Designing an antibody Fv against a Sphingobium NIPSNAP domain-containing protein

Target sequence: MSVYLQATLELDYETLPVFLNIVPDMKRIAESAGWEMIAGLVTKIGRANTVIHLWKLPDMNAFDTGIQAMAAAPEAGRIYQELCKSGAKETLIFADAAPYSPSR

Starting design: VH: EVQLQQSGAELVKPGASVKLSCTASGFTFSLYSIHWVKQRPEKGLEWIGRIYPQISHIKYDPKFQDKATITADTSSNTAYLQLSSLTSEDTAVYYCAGKMWAISDYWGQGTTLTVSS VL: DIQMTQSPASLSASVGETVTITCRASGNINNFLAWYQQKQGKSPQLLVYNAANLADGVPSRFSGSGSGTQYSLKINSLQPEDFGSYYCQHYRSFPYTFGGGTKLEIK

Predicted complex (target, then binder):
């Protein structure tokens, strides 16, 4: 049964572009581990400079596989340093699909 | 700067339980893991298990599953290692180690546990 | 469970020498291997991750190599501060087991 991971990342005006520039590399690496990005959103109205990523994982083991894939990637050191400089405040939620979800 | 501060030395009797703590500070990105490692005086390092505190995602070495319980309190950024039914085999230094992926590595100072009658 | 066999268990060497420590895994660990240094009375410190990548601040005289089931840590031009114990650890799959350790003594 698939599980869903929502990551909400709160950034600043200066750091949001920095974070957005590293996301393509992170997305590619996560996809190699079987993660599927359902949506990548940047707030338009509400809390400013906030990113919401919704991922679909085949199971919780894919979470561990994704962490290993990130650790093994050649660009991991650069990505880690850029994430630390971004100052992002991250909130994670794991969830199951609701019965009425268009995708399960 | 990331720092891991562990609780102080413990002297306990066989059959008791103990709860060791590891308080993390300075992690910038929230998806980090805390690992617990045992070191007996004449033995090497043994991996006990790991937790991602923010999501309570826990894994154990099977040989410690009946001995150890790993928990965390995200409000205090503290991970815990509880050891039950203590014997002399549990006498060791216990380390916590923090990782963000495999590329960051921070260790607490260690907590000495002595189990003695 | 993947077991790590580390050799030698102890090693004596002089300052300036080059030493090599090895770890063999009982199954393929796909370069998910770290090396740690532990000085007497101190916590372990990461030297190498992903088999060959030096951790920040680690001197270049340290190098890791290997693939599959066979891995090595090499210390060129041994310095007095390199004295201590060394451990490999794999993180390919749970449990993340350590090798038995190598105690490096300076003559």
């Amino acid at each position: 049964m698939s599980v869903y991971l929502q990551a909400t990342l709160e950034l600043d005006y200066e750091t949001l572009p920095v974070f957005l520039n590293i996301v393509p590399d992170m997305k590619r690496i996560a996809e190699s581990a079987g993660w599927e990005m359902i949506a990548g959103l940047v707030t338009k109205i509400g809390r400013a400079n906030t990113v919401i990523h919704l991922w679909k994982l085949p199971d919780m083991n894919a979470f561990d596989t994704g962490i290993q894939a990130m650790a093994a990637a050649p660009e991991a050191g650069r990505i880690y340093q850029e994430l630390c400089k971004s100052g992002a405040k991250e909130t994670l939620i794991f969830a199951d699909a609701a019965p009425y979800s268009p995708s399960r | 700067e990331v720092q891991l501060q562990q609780s102080g030395a413990e002297l306990v009797k066989p059959g008791a339980s103990v709860k060791l703590s590891c308080t993390a500070s300075g992690f910038t990105f929230s998806l980090y893991s805390i690992h617990w490692v045992k070191q007996r005086p004449e033995k090497g390092l043994e991996w006990i298990g790991r937790i991602y505190p923010q999501i309570s995602h826990i894994k154990y070495d099977p040989k410690f599953q009946d001995k150890a319980t790993i928990t965390a309190d995200t409000s205090s950024n503290t991970a815990y290692l509880q050891l039950s039914s203590l014997t002399s085999e549990d006498t060791a230094v216990y380390y916590c180690a923090g990782k963000m992926w495999a590329i960051s590595d921070y260790w607490g100072q260690g907590t000495t546990l002595t189990v003695s009658s | 469970d993947i077991q790590m066999t580390q050799s030698p268990a102890s090693l004596s060497a002089s300052v300036g020498e080059t030493v090599t420590i090895t770890c063999r895994a009982s199954g393929n660990i796909n370069n998910f291997l770290a090396w740690y240094q532990q000085k007497q009375g101190k916590s372990p410190q990461l030297l190498v991750y992903n088999a060959a990548n030096l951790a920040d601040g680690v001197p270049s005289r340290f190098s890791g190599s290997g693939s599959g089931t066979q891995y090595s840590l090499k210390i060129n031009s041994l310095q007095p501060e390199d004295f201590g114990s060394y451990y490999c650890q794999h993180y390919r799959s749970f449990p993340y087991t350590f090798g038995g350790g190598t105690k490096l003594e300076i003559k």

All structures and binding outcomes here were computed, and none was measured in a laboratory. H: and L: mark the binder's heavy and light chains, unprefixed residues are the target's, and numbering is sequential along each chain.

The starting design sat across target helices and a neighbouring strand. CDR-H1 and CDR-H2 covered Phe63, Glu90 and Leu92, with H:Arg50 forming a salt bridge to Asp64. CDR-H3 lay against the helical surface around Met70 and Tyr80, while the light chain met Asp64, Gln68, Ala71 and Ala72.

1. The first mutant combined H:Q54R and H:I55N. The glutamine had hydrogen-bonded to the Glu90 backbone, and the isoleucine had rested on Phe63, Leu92 and Phe94. The predicted consequence for complex formation was a large loss, so the start remained the working design. No reliable pose emerged, although a polar asparagine plausibly suited that hydrophobic patch poorly.

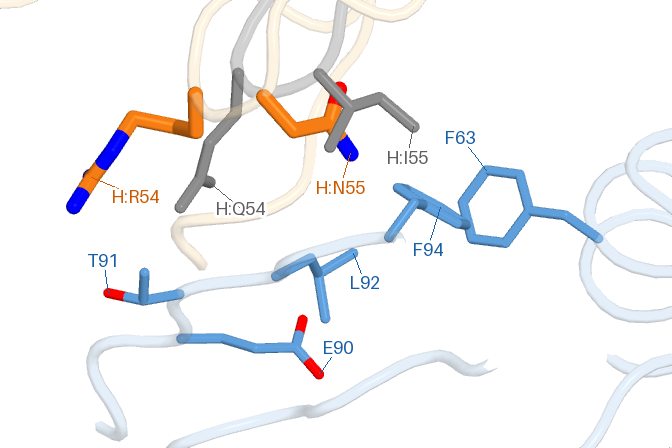
H:Q54R and H:I55N near Phe63, Glu90, Leu92 and Phe94, with old side chains gray, new ones orange and target residues blue. These views use one predicted model apiece and draw its polar contacts as dashes; some don't hold up in repeat predictions, and the text doesn't count them.

2. H:S30H and H:Y52I replaced a serine bonded to the Glu90 backbone and a tyrosine against Phe63. The computed effect on binding was unfavorable, and both were dropped. Isoleucine still met Phe63, but histidine only grazed Ala88 and Glu90, suggesting that the small hydroxyl fitted this strand better.

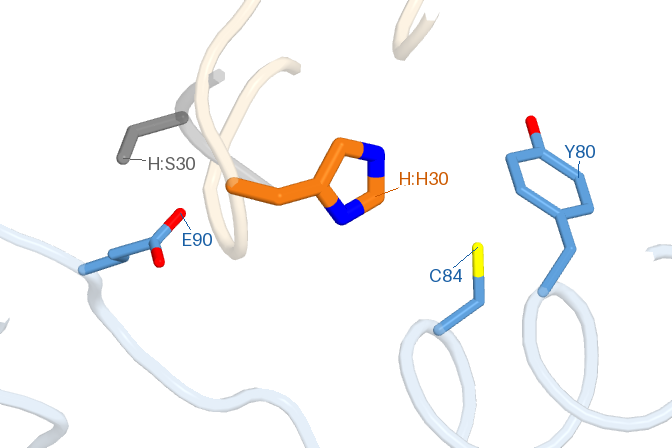
H:S30H near Tyr80, Cys84 and Glu90.

3. H:L31R alone replaced a leucine lying against Phe63 and Leu92. Once it was made, the binder was expected to grip more tightly, and this became the working design. Arginine lay along Glu90 and formed a salt bridge with it. Pairing that charge apparently outweighed the leucine's hydrophobic contacts.

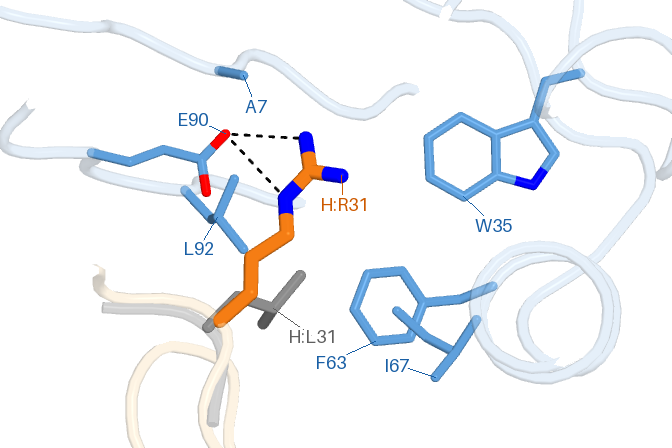
H:L31R near Phe63, Ile67, Glu90 and Leu92.

4. H:R31L and L:F94P changed the arginine paired with Glu90 and a phenylalanine against Asp64. The prediction for complex formation was a loss, and neither was kept. Leucine returned to Phe63 and Leu92, while proline made no lasting contact. Losing the salt bridge probably mattered, though proline may have added to the cost.

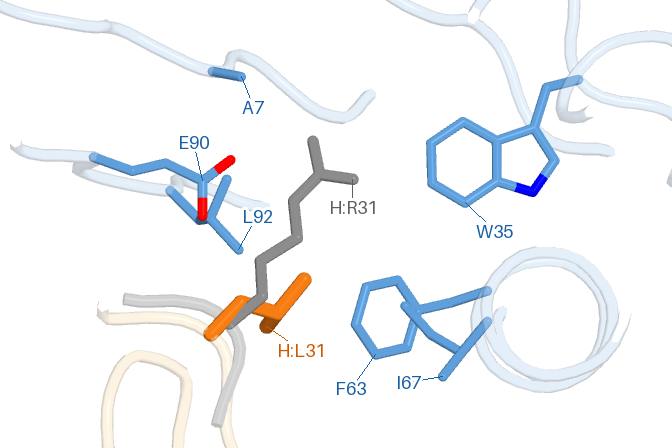
H:R31L near Phe63, Ile67, Glu90 and Leu92.

5. H:H57R came with L:S93N. The histidine had touched Met60 and Phe63 and hydrogen-bonded to Asp64; the serine had only brushed Gln68. The modelled effect on binding was favorable, and both entered the working design. H:Arg57 kept Met60, hydrogen-bonded to Asn61 and formed a salt bridge with Asp64, although H:Ile55 lost Leu92. L:Asn93 had no stable contact, making the new charge pair the likelier explanation.

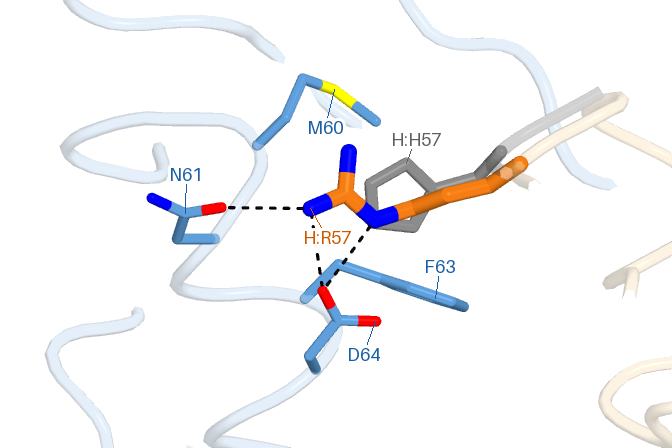
H:H57R near Met60, Asn61, Phe63 and Asp64.

6. H:W101L and H:A102L altered CDR-H3. The tryptophan had spanned Ile67, Met70, Ala71, Ile79, Tyr80 and Leu83, whereas the alanine had scarcely reached Ala71. With both made, the predicted grip was tighter, and both were carried forward. H:Leu101 retained only Met70, but H:Leu102 covered Ile67, Gln68 and Ala71, and H:Ile103 gained Ala71. Spreading hydrophobic contact along the loop may have suited the helix.

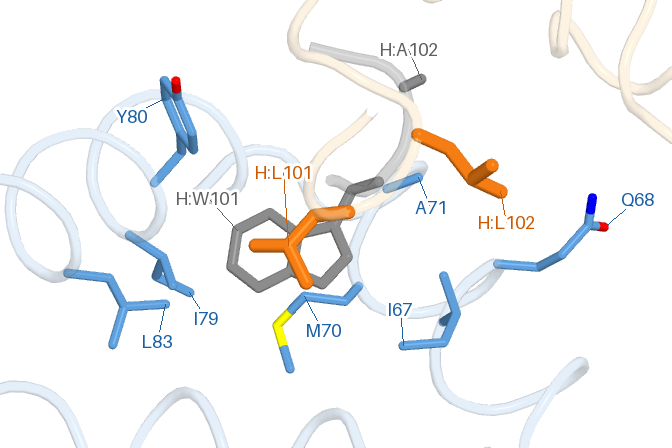
H:W101L and H:A102L near Ile67, Gln68, Met70, Ala71 and Tyr80.

7. H:I103S and H:Y106Q replaced an isoleucine against Ala71, Ala76 and Tyr80 and a tyrosine hydrogen-bonded to Tyr80. The computed consequence for binding was a large loss, and the pair was discarded. Neither new residue held a contact; H:Leu101 also lost Met70, and H:Leu102 lost Ile67 and Gln68. One or both original residues probably helped seat the whole loop.

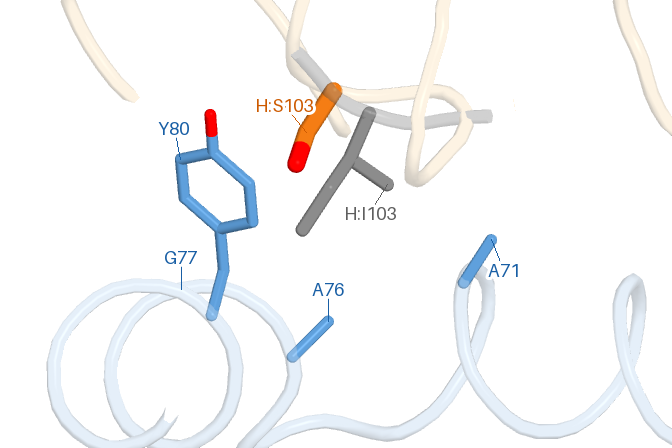
H:I103S near Ala71, Ala76, Gly77 and Tyr80.

8. H:F29Y and H:L101W changed a phenylalanine on Leu83 and Glu90 and the leucine on Met70. The predicted effect on binding was neutral, so the working design stood. Tyrosine kept the same partners, and tryptophan added Ile79, Tyr80 and Leu83, while H:Leu102 lost Gln68. The extra bulk brought no evident benefit, hinting that mutant 6 owed more to adding H:Leu102 than to removing tryptophan.

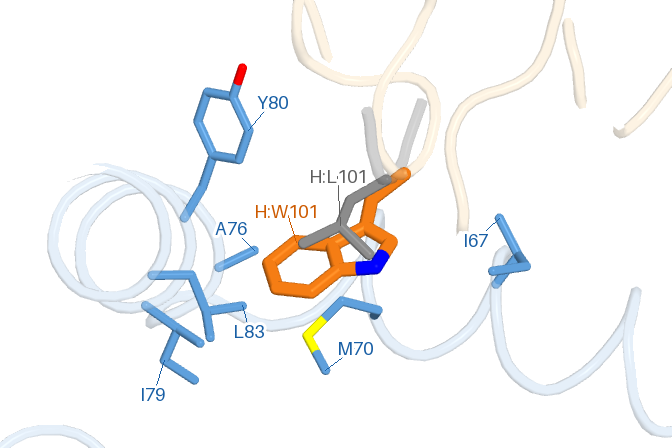
H:L101W near Met70, Ile79, Tyr80 and Leu83.

9. L:N50M and L:Y96N replaced an asparagine bonded to the Ala71 backbone and a tyrosine grazing Gln68. The mutant was expected to grip about as tightly as the working design and was not adopted. Methionine lay against Ala71 and Ala72, L:Phe32 lost Ala72, and L:Asn96 made no persistent contact. Nonpolar packing may have offset the missing hydrogen bond.

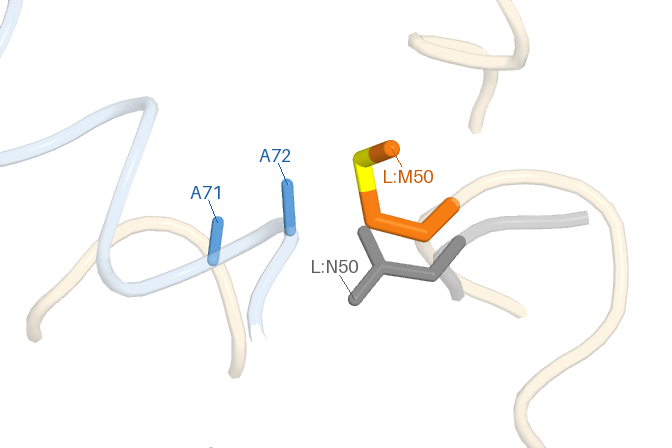
L:N50M near Ala71 and Ala72.

10. H:Q54F and L:F32A changed a glutamine, by now bonded to the Leu92 backbone, and a phenylalanine on Gln68 and Ala72. The modelled consequence for complex formation was a loss, and both were dropped. H:Phe54 touched Leu92, but its side chain could not hydrogen-bond; L:Ala32 hardly reached Gln68, and H:Ser30 lost a bond to Glu90. Either weaker strand contacts or lost light-chain packing could have been responsible.

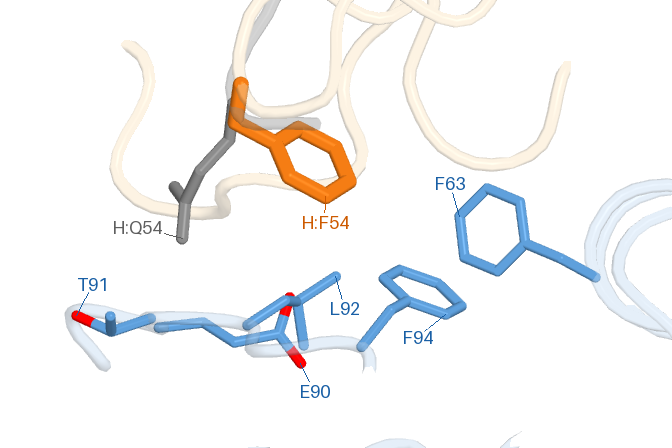
H:Q54F near Phe63, Glu90, Leu92 and Phe94.

11. H:R31L and H:L101I replaced the arginine contacting Ile67 and Glu90 and the leucine on Met70. The computed call on binding was unfavorable, and neither was retained. H:Leu31 met Phe63 and Leu92, and H:Ile101 touched Met70 and Tyr80, while H:Ile103 lost Tyr80. Glu90 lost both its salt bridge and a bond from H:Ser30, again suggesting that it needed polar partners.

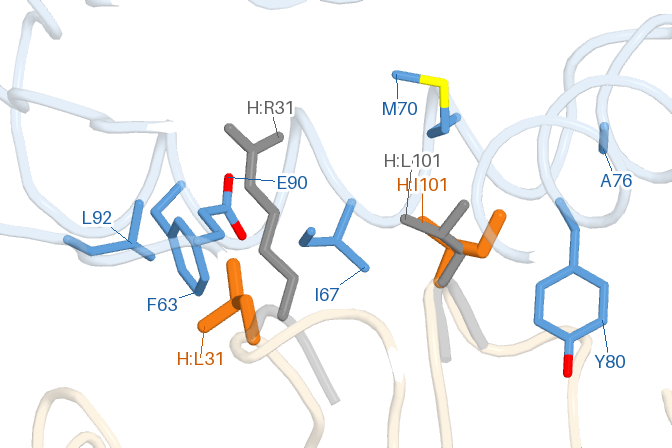
H:R31L and H:L101I near Phe63, Met70, Tyr80, Glu90 and Leu92.

12. H:Y52L and H:L102F changed the tyrosine on Phe63 and the leucine on Ile67, Gln68 and Ala71. Once they were made, the predicted grip was looser, so the working design stayed. H:Leu52 reached Phe63 and Ile67, but H:Phe102 only skimmed the leucine's former partners, and H:Tyr106 lost its bond to Tyr80. The rigid ring perhaps fitted the helix poorly, though a cost from removing H:Tyr52 remained possible.

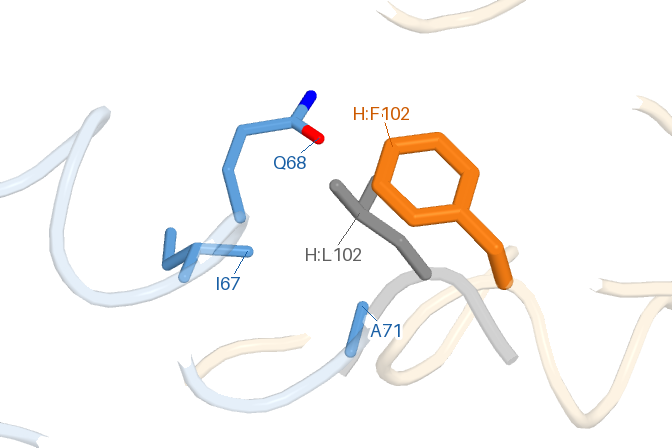
H:L102F near Ile67, Gln68 and Ala71.

13. L:Y96H alone replaced the tyrosine that brushed Gln68. The prediction for complex formation was essentially no difference, and the substitution was left out. Histidine had no settled contact, while H:Thr28 gained a bond to the Ala88 backbone. This light-chain position appeared peripheral.

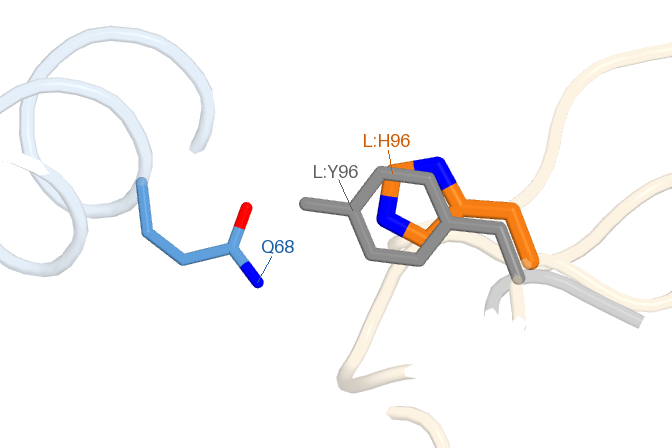
L:Y96H near Gln68.

14. H:Q54Y and H:M100V changed the glutamine bonded to the Leu92 backbone and a methionine on Tyr80. The modelled effect on binding was unfavorable, and both were set aside. Valine still met Tyr80, but tyrosine found no steady partner; H:Ser30 lost a bond to Glu90, and H:Arg31 lost Ile67. As in mutant 10, a ring replacing H:Gln54 may have disturbed contacts along the strand.

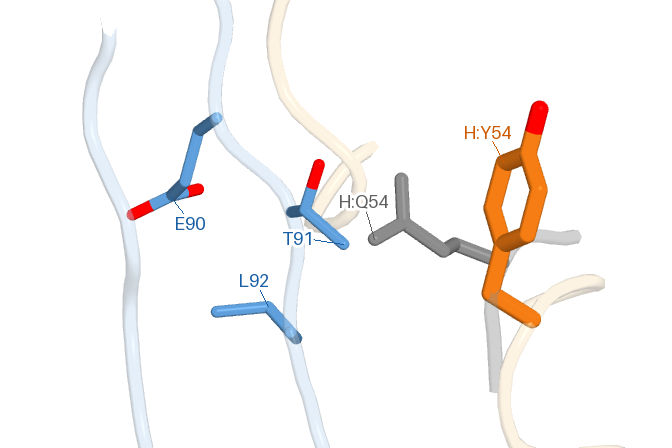
H:Q54Y near Glu90, Thr91 and Leu92.

15. H:R57H and H:L101W replaced the arginine engaging Met60, Asn61 and Asp64 and the leucine on Met70. This mutant was expected to grip more loosely than the working design and was not kept. Histidine hydrogen-bonded to Asp64 but lacked the salt bridge and the Asn61 bond. Tryptophan reached Met26, Met70, Ile79, Tyr80 and Leu83, while H:Phe29 and H:Ser30 lost contacts. Since tryptophan had been tolerated in mutant 8, losing arginine was the likelier cause.

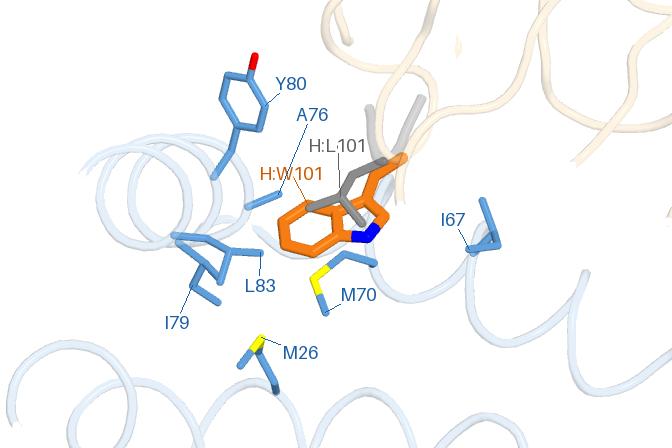
H:L101W near Met26, Met70, Ile79, Tyr80 and Leu83.

The best design overall was mutant 6, carrying H:L31R, H:H57R, H:W101L, H:A102L and L:S93N. Its predicted binding was far better than the start's, and its interface was modelled with moderate confidence.

Final design: VH: EVQLQQSGAELVKPGASVKLSCTASGFTFSRYSIHWVKQRPEKGLEWIGRIYPQISRIKYDPKFQDKATITADTSSNTAYLQLSSLTSEDTAVYYCAGKMLLISDYWGQGTTLTVSS VL: DIQMTQSPASLSASVGETVTITCRASGNINNFLAWYQQKQGKSPQLLVYNAANLADGVPSRFSGSGSGTQYSLKINSLQPEDFGSYYCQHYRNFPYTFGGGTKLEIK

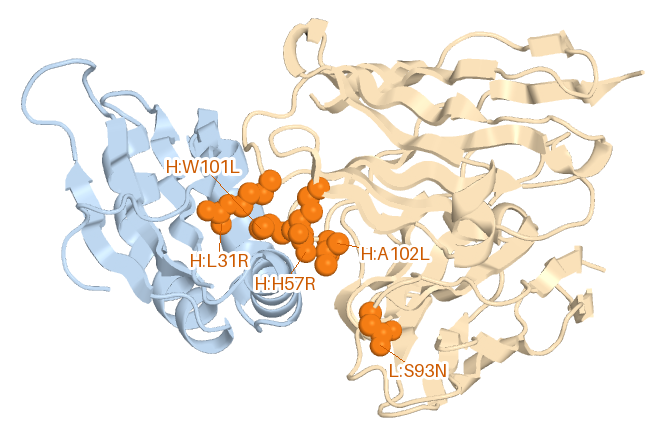
The final complex, with the target pale blue, the binder pale orange and side chains differing from the start as orange spheres.

For this target, the predictions favored positive charges facing its acidic residues: H:Arg31 at Glu90, and H:Arg57 alongside H:Arg50 at Asp64. Only the benefit of H:Arg31 was isolated by a single substitution. They also favored hydrogen-bonding side chains along the strand, H:Ser30 and H:Gln54, with H:Tyr52 and H:Ile55 covering Phe63. On the helices, they favored aliphatic H:Leu102 and H:Ile103, supported by aromatic H:Tyr106 and L:Phe32. Positions H:29, H:101, L:50 and L:96 appeared more tolerant. Judging mostly from paired substitutions, the changes to avoid were removing the arginines at H:31 or H:57, placing rings at H:30, H:54 or H:102, and making H:55 or H:103 polar.